Researcher: A tyrosine stands out on a glycine-rich loop of our target, the Secretion system C-terminal sorting domain-containing protein from Bacteria candidate phyla.

The target sequence is: MLVPVGREIVLMFNEASPSLTLRVYDPSGRQVDELHVPQTGGTVSWGEGYGAGVYFIRIEGDASATTQKVILIH

The starting nanobody, numbered sequentially along its chain, is: QVKLEESGGGLVQAGGSLRLSCAASGSVDSLFAVGWFRQAPGKEREFVADIRLLGGRTYYADSVKGRFTIYRDNYKNTVYLQMNSLKPEDTAVYYCNAKATRPGEEYWGQGTQVTVSS

Here is the predicted structure of the unmutated complex.
């Protein structure tokens, strides 16, 4: 999977997923944001107000979680 | 440790307004978000609104969008919920919630009652 890079990070989710929680972490492991995606899915945008750098988005579903590295630029 | 103290609840007529305050003290530098949940009798606690302390971005439940405004004062230790156009279905105990940068760590206030009469 490509590493998303941009002034704003855009993620897309299928409607078949259960509702999801996205937890955003900096490289030191601190949680800096939390977002909720409804069961219908859709597009989530992230990054406004955050400094440029590497972040990790943990995507938490009903029984599983995956982590996506993203790069925020100015 | 963070301590949250809510105030501003009360009884109000439908169509009226209230402003809730949540004053945070203690290790407040560890927080990334402060907001409000509410719980009506016999119902699950539900999200109302919150504000991200970095950048000031706000989020609202659909049921309160356009009527409620969350904001932070210039002193940064107090978060307000301005509730306009109140309806009887807004009747609930409102709880301040703060989320810390340490994963899974969050704090709750004791709650403040809001009652909207018709």
């Amino acid at each position: 999977m490509l590493v998303p890079v941009g002034r704003e990070i855009v993620l897309m989710f299928n409607e078949a997923s259960p509702s999801l929680t996205l937890r955003v972490y900096d490289p030191s492991g601190r949680q800096v944001d939390e977002l909720h995606v409804p069961q219908t899915g859709g597009t989530v945008s992230w990054g406004e107000g955050y400094g440029a750098g590497v972040y990790f988005i943990r995507i938490e579903g009903d029984a599983s979680a995956t982590t996506q590295k993203v790069i925020l630029i100015h | 440790q963070v301590k949250l103290e809510e105030s501003g609840g009360g009884l109000v007529q439908a169509g009226g307004s209230l402003r809730l305050s949540c004053a945070a003290s203690g290790s407040v530098d560890s927080l990334f978000a402060v907001g409000w949940f509410r719980q009506a009798p016999g119902k699950e606690r539900e999200f109302v609104a919150d504000i991200r302390l970095l950048g000031g971005r706000t989020y609202y439940a659909d049921s309160v969008k356009g009527r409620f405004t969350i904001y932070r004062d210039n002193y940064k230790n107090t978060v307000y919920l301005q509730m306009n156009s109140l309806k009887p279905e807004d009747t609930a105990v409102y709880y301040c919630n703060a989320k810390a940068t340490r994963p899974g760590e969050e704090y709750w206030g004791q709650g403040t009652q809001v009652t909207v009469s018709s």

Modeller: Every structure and binding change here is a computed prediction, not an observation.

Researcher: What affinity change is expected from phenylalanine in place of the binder's Tyr59, in CDR2?

Modeller: A predicted increase. The starting design has no reliable pose, whereas Phe59 rests against the target's Leu35. Dropping the hydroxyl plausibly suits that hydrophobic neighbour. This becomes the working design.

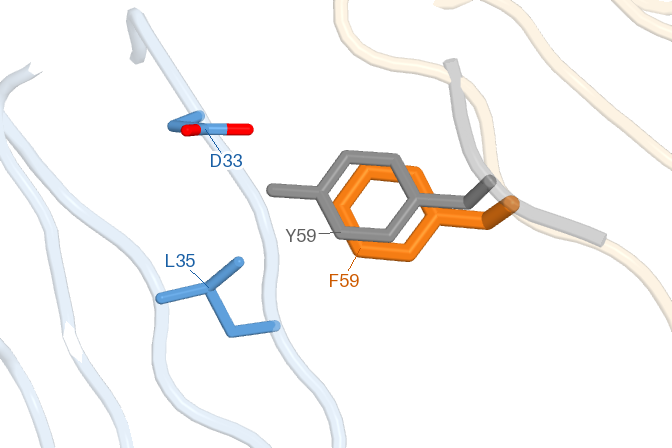
Phenylalanine (orange) in place of Tyr59 (gray), with the target's Asp33 and Leu35 (blue). In every panel, a dashed line is a polar contact in that particular model; the discussion ignores those that don't recur across predictions.

Researcher: Any binding penalty from serine in place of Arg57, in CDR2?

Modeller: Yes, a predicted penalty. Arg57 hydrogen-bonds to the backbone of the target's Ser45. Serine probably cannot reach that far, and the pose becomes uncertain.

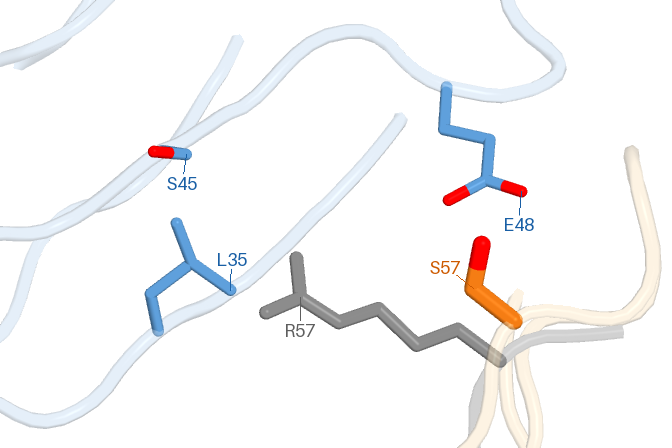
Serine in place of Arg57, with target Leu35, Ser45 and Glu48.

Researcher: Does arginine in place of Thr101, in CDR3, make a weaker binder?

Modeller: Yes, much weaker in the prediction, with no dependable pose. Thr101 hydrogen-bonds to the target's Arg30, lies against Arg30 and Gln31, and pairs backbones with Gln31. A long, positive side chain may crowd or repel Arg30.

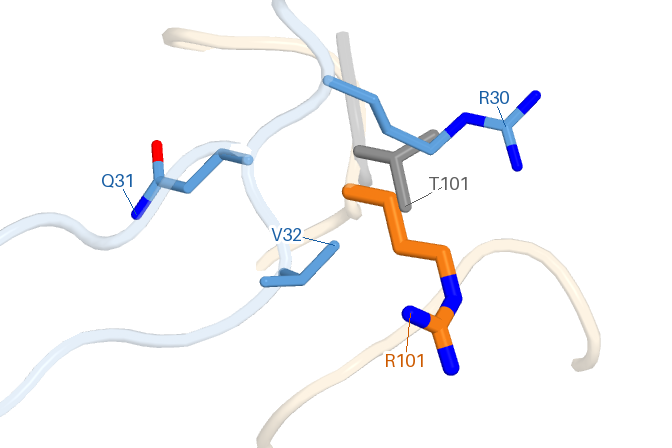
Arginine in place of Thr101, with target Arg30, Gln31 and Val32.

Researcher: Is isoleucine in place of Phe32, in CDR1, a gain or a loss?

Modeller: A large predicted loss. The ring covers the target's Gln31 through Glu34, and isoleucine gives no settled pose. A smaller, branched side chain presumably cannot span that stretch.

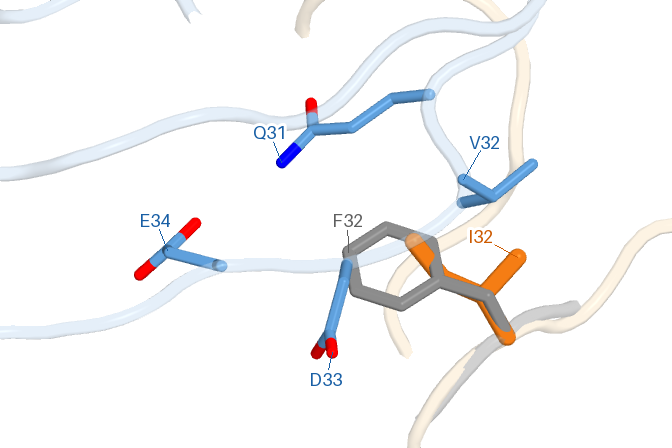
Isoleucine in place of Phe32, overlaid on the earlier pose, with target Gln31 through Glu34.

Researcher: What is expected from tyrosine in place of Lys99, in CDR3?

Modeller: A steep drop in predicted affinity, and an unreliable pose. Lys99 lies against the target's Glu34, so removing a flexible, positive side chain beside that acid is the likely cost.

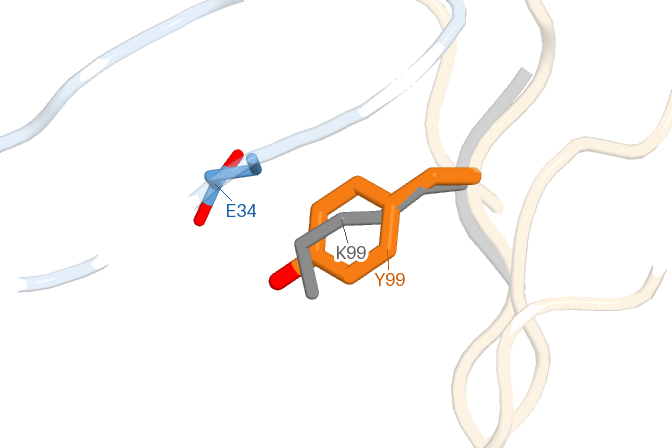
Tyrosine in place of Lys99, overlaid on the earlier pose, with target Glu34.

Researcher: Any penalty from serine in place of Gly55, in CDR2?

Modeller: None; the model predicts a large bonus. Glycine only grazes the target's Gly49, while serine brushes Glu48, Gly49 and Tyr50. The binder's Lys99 also goes from simple contact to a salt bridge with Glu34. Serine may steady the loop, since its own light touches hardly explain so much. The working design takes Ser55.

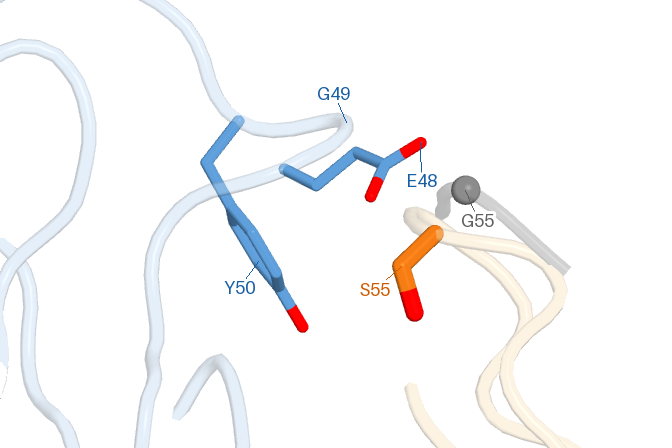
Serine in place of Gly55, with target Glu48, Gly49 and Tyr50.

Researcher: Does tryptophan in place of Ser55 weaken binding?

Modeller: Yes, severely, as modelled. Serine's light contact with the target's Glu48 to Tyr50 loop gives way to an uncertain pose, suggesting too little room for the double ring.

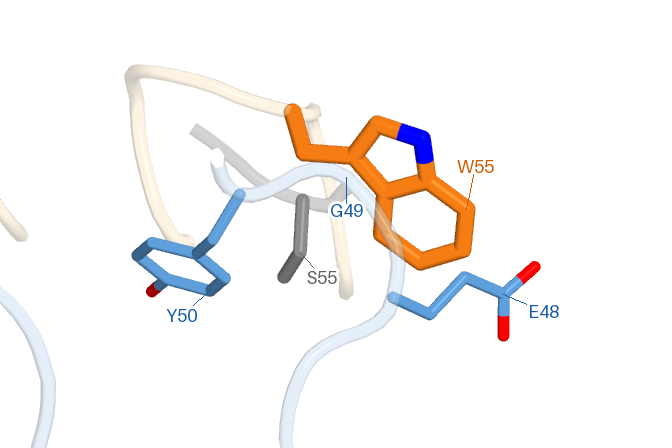
Tryptophan in place of Ser55, with target Glu48, Gly49 and Tyr50.

Researcher: Would tryptophan in place of Lys99 be a gain or a loss?

Modeller: A heavy predicted loss, without a trustworthy pose. Tryptophan cannot reproduce the salt bridge to the target's Glu34. As with tyrosine, a ring seems a poor exchange for the charge.

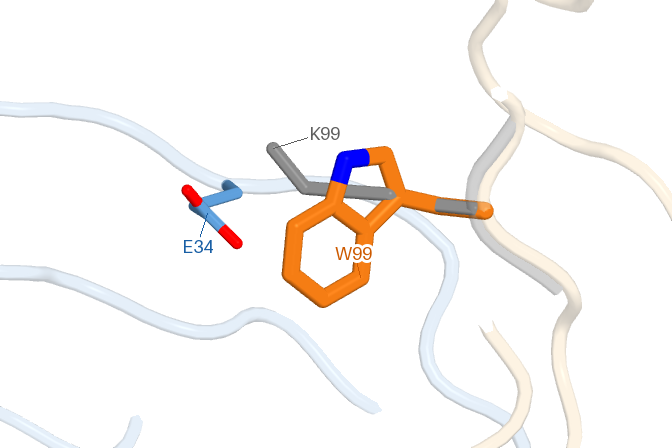
Tryptophan in place of Lys99, overlaid on the earlier pose, with target Glu34.

Researcher: How should affinity change with phenylalanine in place of Leu54, in CDR2?

Modeller: It is predicted to rise. Leucine contacts the target's Tyr50, while phenylalanine reaches both Tyr50 and Val32, probably burying more hydrophobic surface. Phe54 joins the working design.

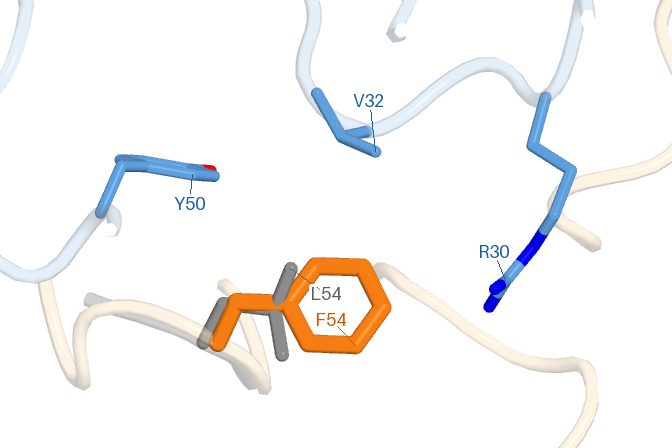
Phenylalanine in place of Leu54, with target Arg30, Val32 and Tyr50.

Researcher: Any penalty from glycine in place of Phe54?

Modeller: Yes, a large computed one. The contacts with the target's Val32 and Tyr50 vanish, leaving a faint touch on Gly49. That patch apparently needs a side chain to cover it.

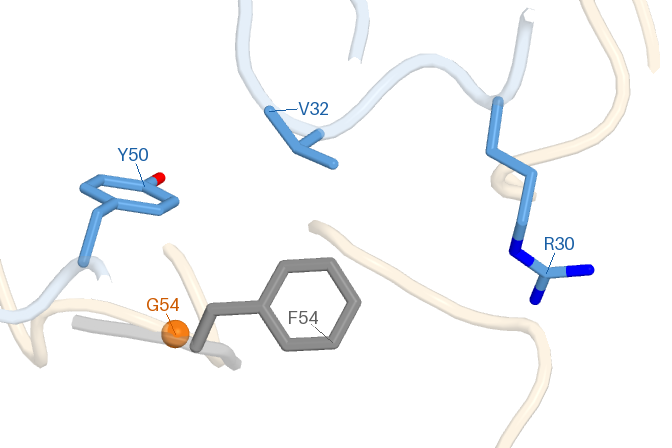
Glycine in place of Phe54, with target Arg30, Val32 and Tyr50.

Researcher: Does phenylalanine in place of Ser55 give a weaker binder?

Modeller: Yes, far weaker by prediction. In the current working design, Ser55 nestles against the target's Tyr50. Phenylalanine meets Gly49 instead, and the binder's Arg57 loses its hydrogen bond to Ser45, as though the bulk displaces CDR2.

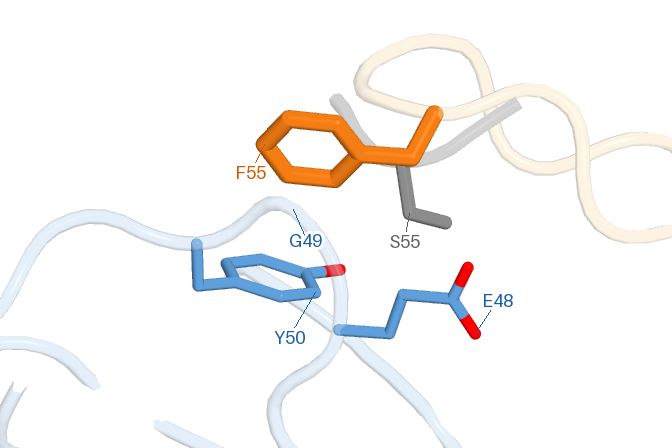
Phenylalanine in place of Ser55, with target Glu48, Gly49 and Tyr50.

Researcher: Is leucine in place of Phe32 a gain or a loss?

Modeller: A major predicted loss. The ring's coverage of the target's Gln31 through Glu34 gives way to an unresolved pose. Taken with isoleucine, this suggests that a broad, flat shape matters beyond hydrophobicity alone.

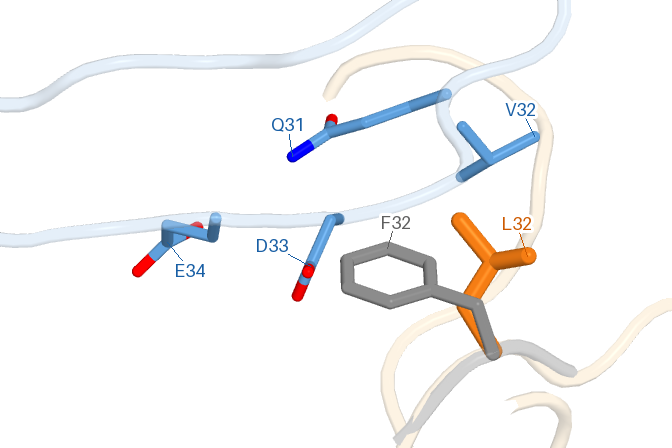
Leucine in place of Phe32, overlaid on the earlier pose, with target Gln31 through Glu34.

Researcher: What affinity change is expected from tyrosine in place of Phe54?

Modeller: None to speak of in the prediction. Both rings contact the target's Val32 and Tyr50, so the hydroxyl seems tolerated but adds nothing. The working design keeps phenylalanine.

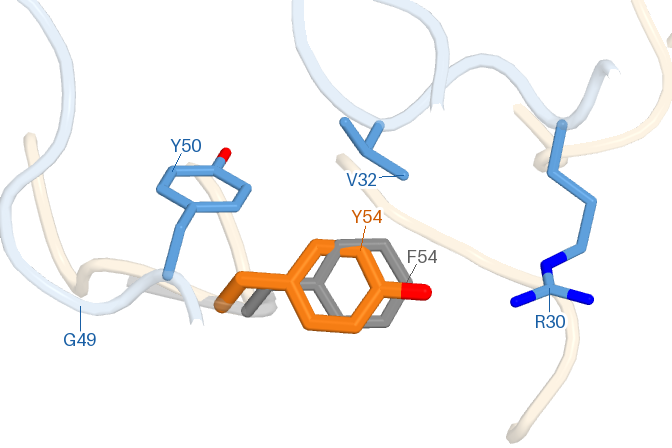
Tyrosine in place of Phe54, with target Arg30, Val32, Gly49 and Tyr50.

Researcher: Any penalty from arginine in place of Ser55?

Modeller: Yes, a severe predicted penalty. Arginine trades serine's contact with the target's Tyr50 for a salt bridge to Glu48 and a hydrogen bond to its backbone. The binder's Arg52 gains contact with Glu34, and Phe54 with Gly49. However, Phe54 leaves Val32, Arg57 loses Ser45, and Lys99 loses its salt bridge. The new bonds seem not to repay that disruption.

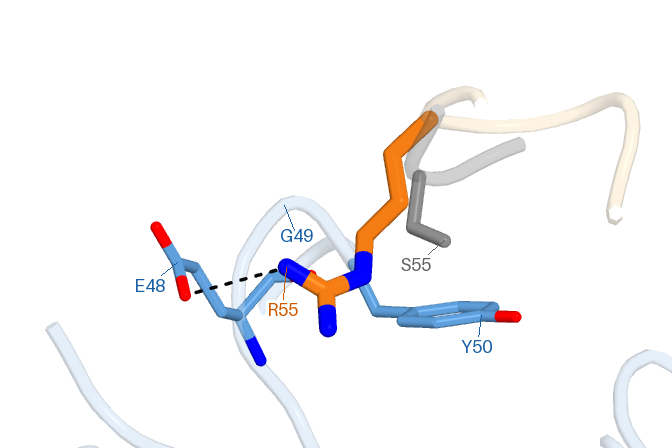
Arginine in place of Ser55, with target Glu48, Gly49 and Tyr50.

Researcher: Is binding weaker with tyrosine in place of Ser55?

Modeller: Yes, predicted to be much weaker. Tyrosine keeps the target's Tyr50 and adds Gly49, and the binder's Lys99 gains packing against Glu34. Yet Arg57 again loses its bond to Ser45, which may outweigh the extra contact.

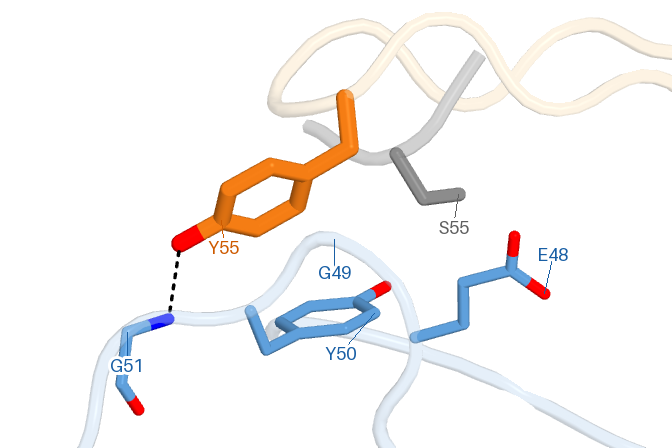
Tyrosine in place of Ser55, with target Glu48, Gly49, Tyr50 and Gly51.

Researcher: Would methionine in place of Ser55 be a gain or a loss?

Modeller: A large modelled loss. Methionine touches the target's Tyr50 as serine does, but the bond from the binder's Arg57 to Ser45 disappears. Even a flexible side chain seems too big here.

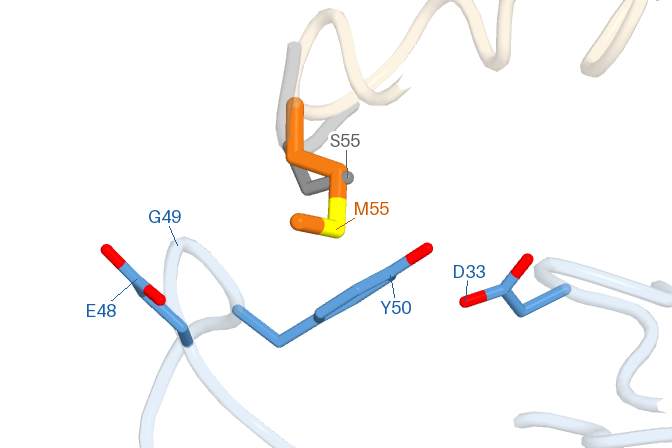
Methionine in place of Ser55, with target Asp33, Glu48, Gly49 and Tyr50.

Researcher: What is expected from phenylalanine in place of Thr101?

Modeller: A sharp fall in predicted affinity. The backbone pairing with the target's Gln31 survives and the ring contacts Arg30 and Val32, but the hydrogen bond to Arg30 goes. The binder's Phe32 also loses Glu34, and Phe54 loses Val32. Together with arginine, this points to a need for something small and polar.

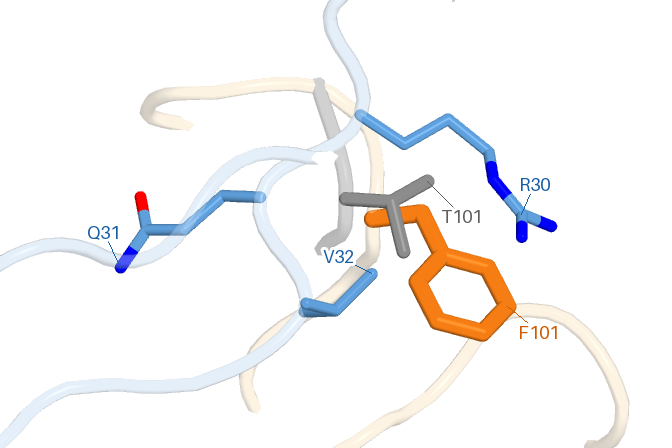
Phenylalanine in place of Thr101, with target Arg30, Gln31 and Val32.

Researcher: Any penalty from leucine in place of Phe59?

Modeller: Yes, a predicted penalty. Phe59 by now only skims the target's Leu35, but leucine makes no lasting target contact, and the binder's Arg57 loses Ser45. The ring may help position that arginine.

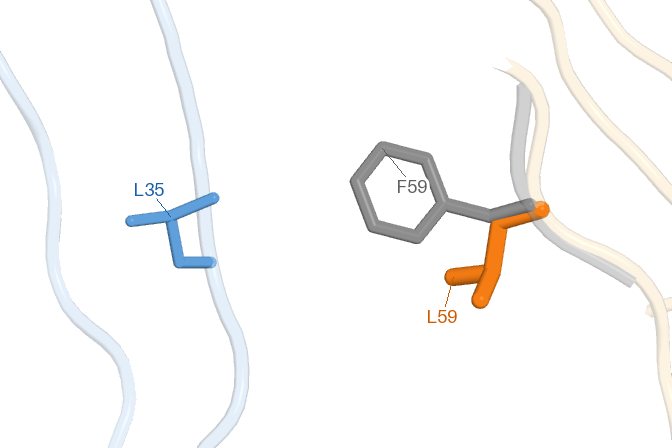
Leucine in place of Phe59, with target Leu35.

Researcher: Which design is best overall?

Modeller: The one carrying the Phe54, Ser55 and Phe59 substitutions. It is predicted to bind far better than the start, with a confidently modelled interface.

Its sequence is: QVKLEESGGGLVQAGGSLRLSCAASGSVDSLFAVGWFRQAPGKEREFVADIRLFSGRTFYADSVKGRFTIYRDNYKNTVYLQMNSLKPEDTAVYYCNAKATRPGEEYWGQGTQVTVSS

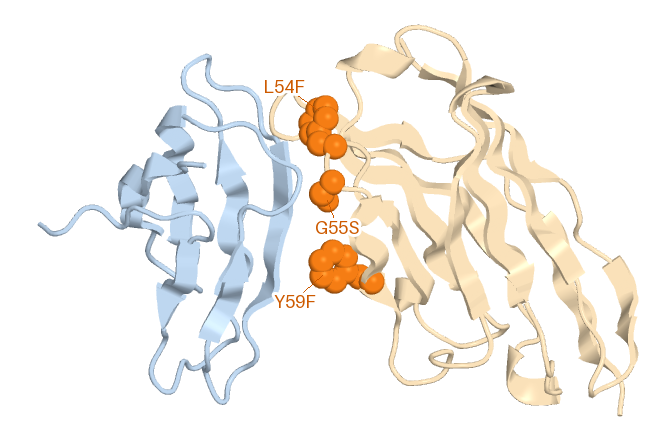
The final complex, target pale blue and binder pale orange, with side chains that differ from the start as orange spheres.

Researcher: What does this target want from a binder?

Modeller: The predictions favor close coverage of its Arg30 to Glu34 stretch and its Tyr50 loop. On the binder, that means Phe32 across Gln31 through Glu34, phenylalanine or tyrosine at 54 against Val32 and Tyr50, and phenylalanine at 59 near Leu35. They favor small polar side chains at 55, beside Tyr50, and at 101, bonding to Arg30.

Long, positive side chains supply further links: Lys99 to Glu34, and Arg57 to the Ser45 backbone. The binder's Arg52 forms a salt bridge with Asp33 and bonds to the Glu34 backbone, and its Pro103 rests on Tyr25, though neither position is varied here.

The predictions argue against bulk at 55 or 101, rings at 99, aliphatic replacements at 32 or 59, glycine at 54, and shortening Arg57. They also disfavor new contacts that come at the expense of those already holding the interface together.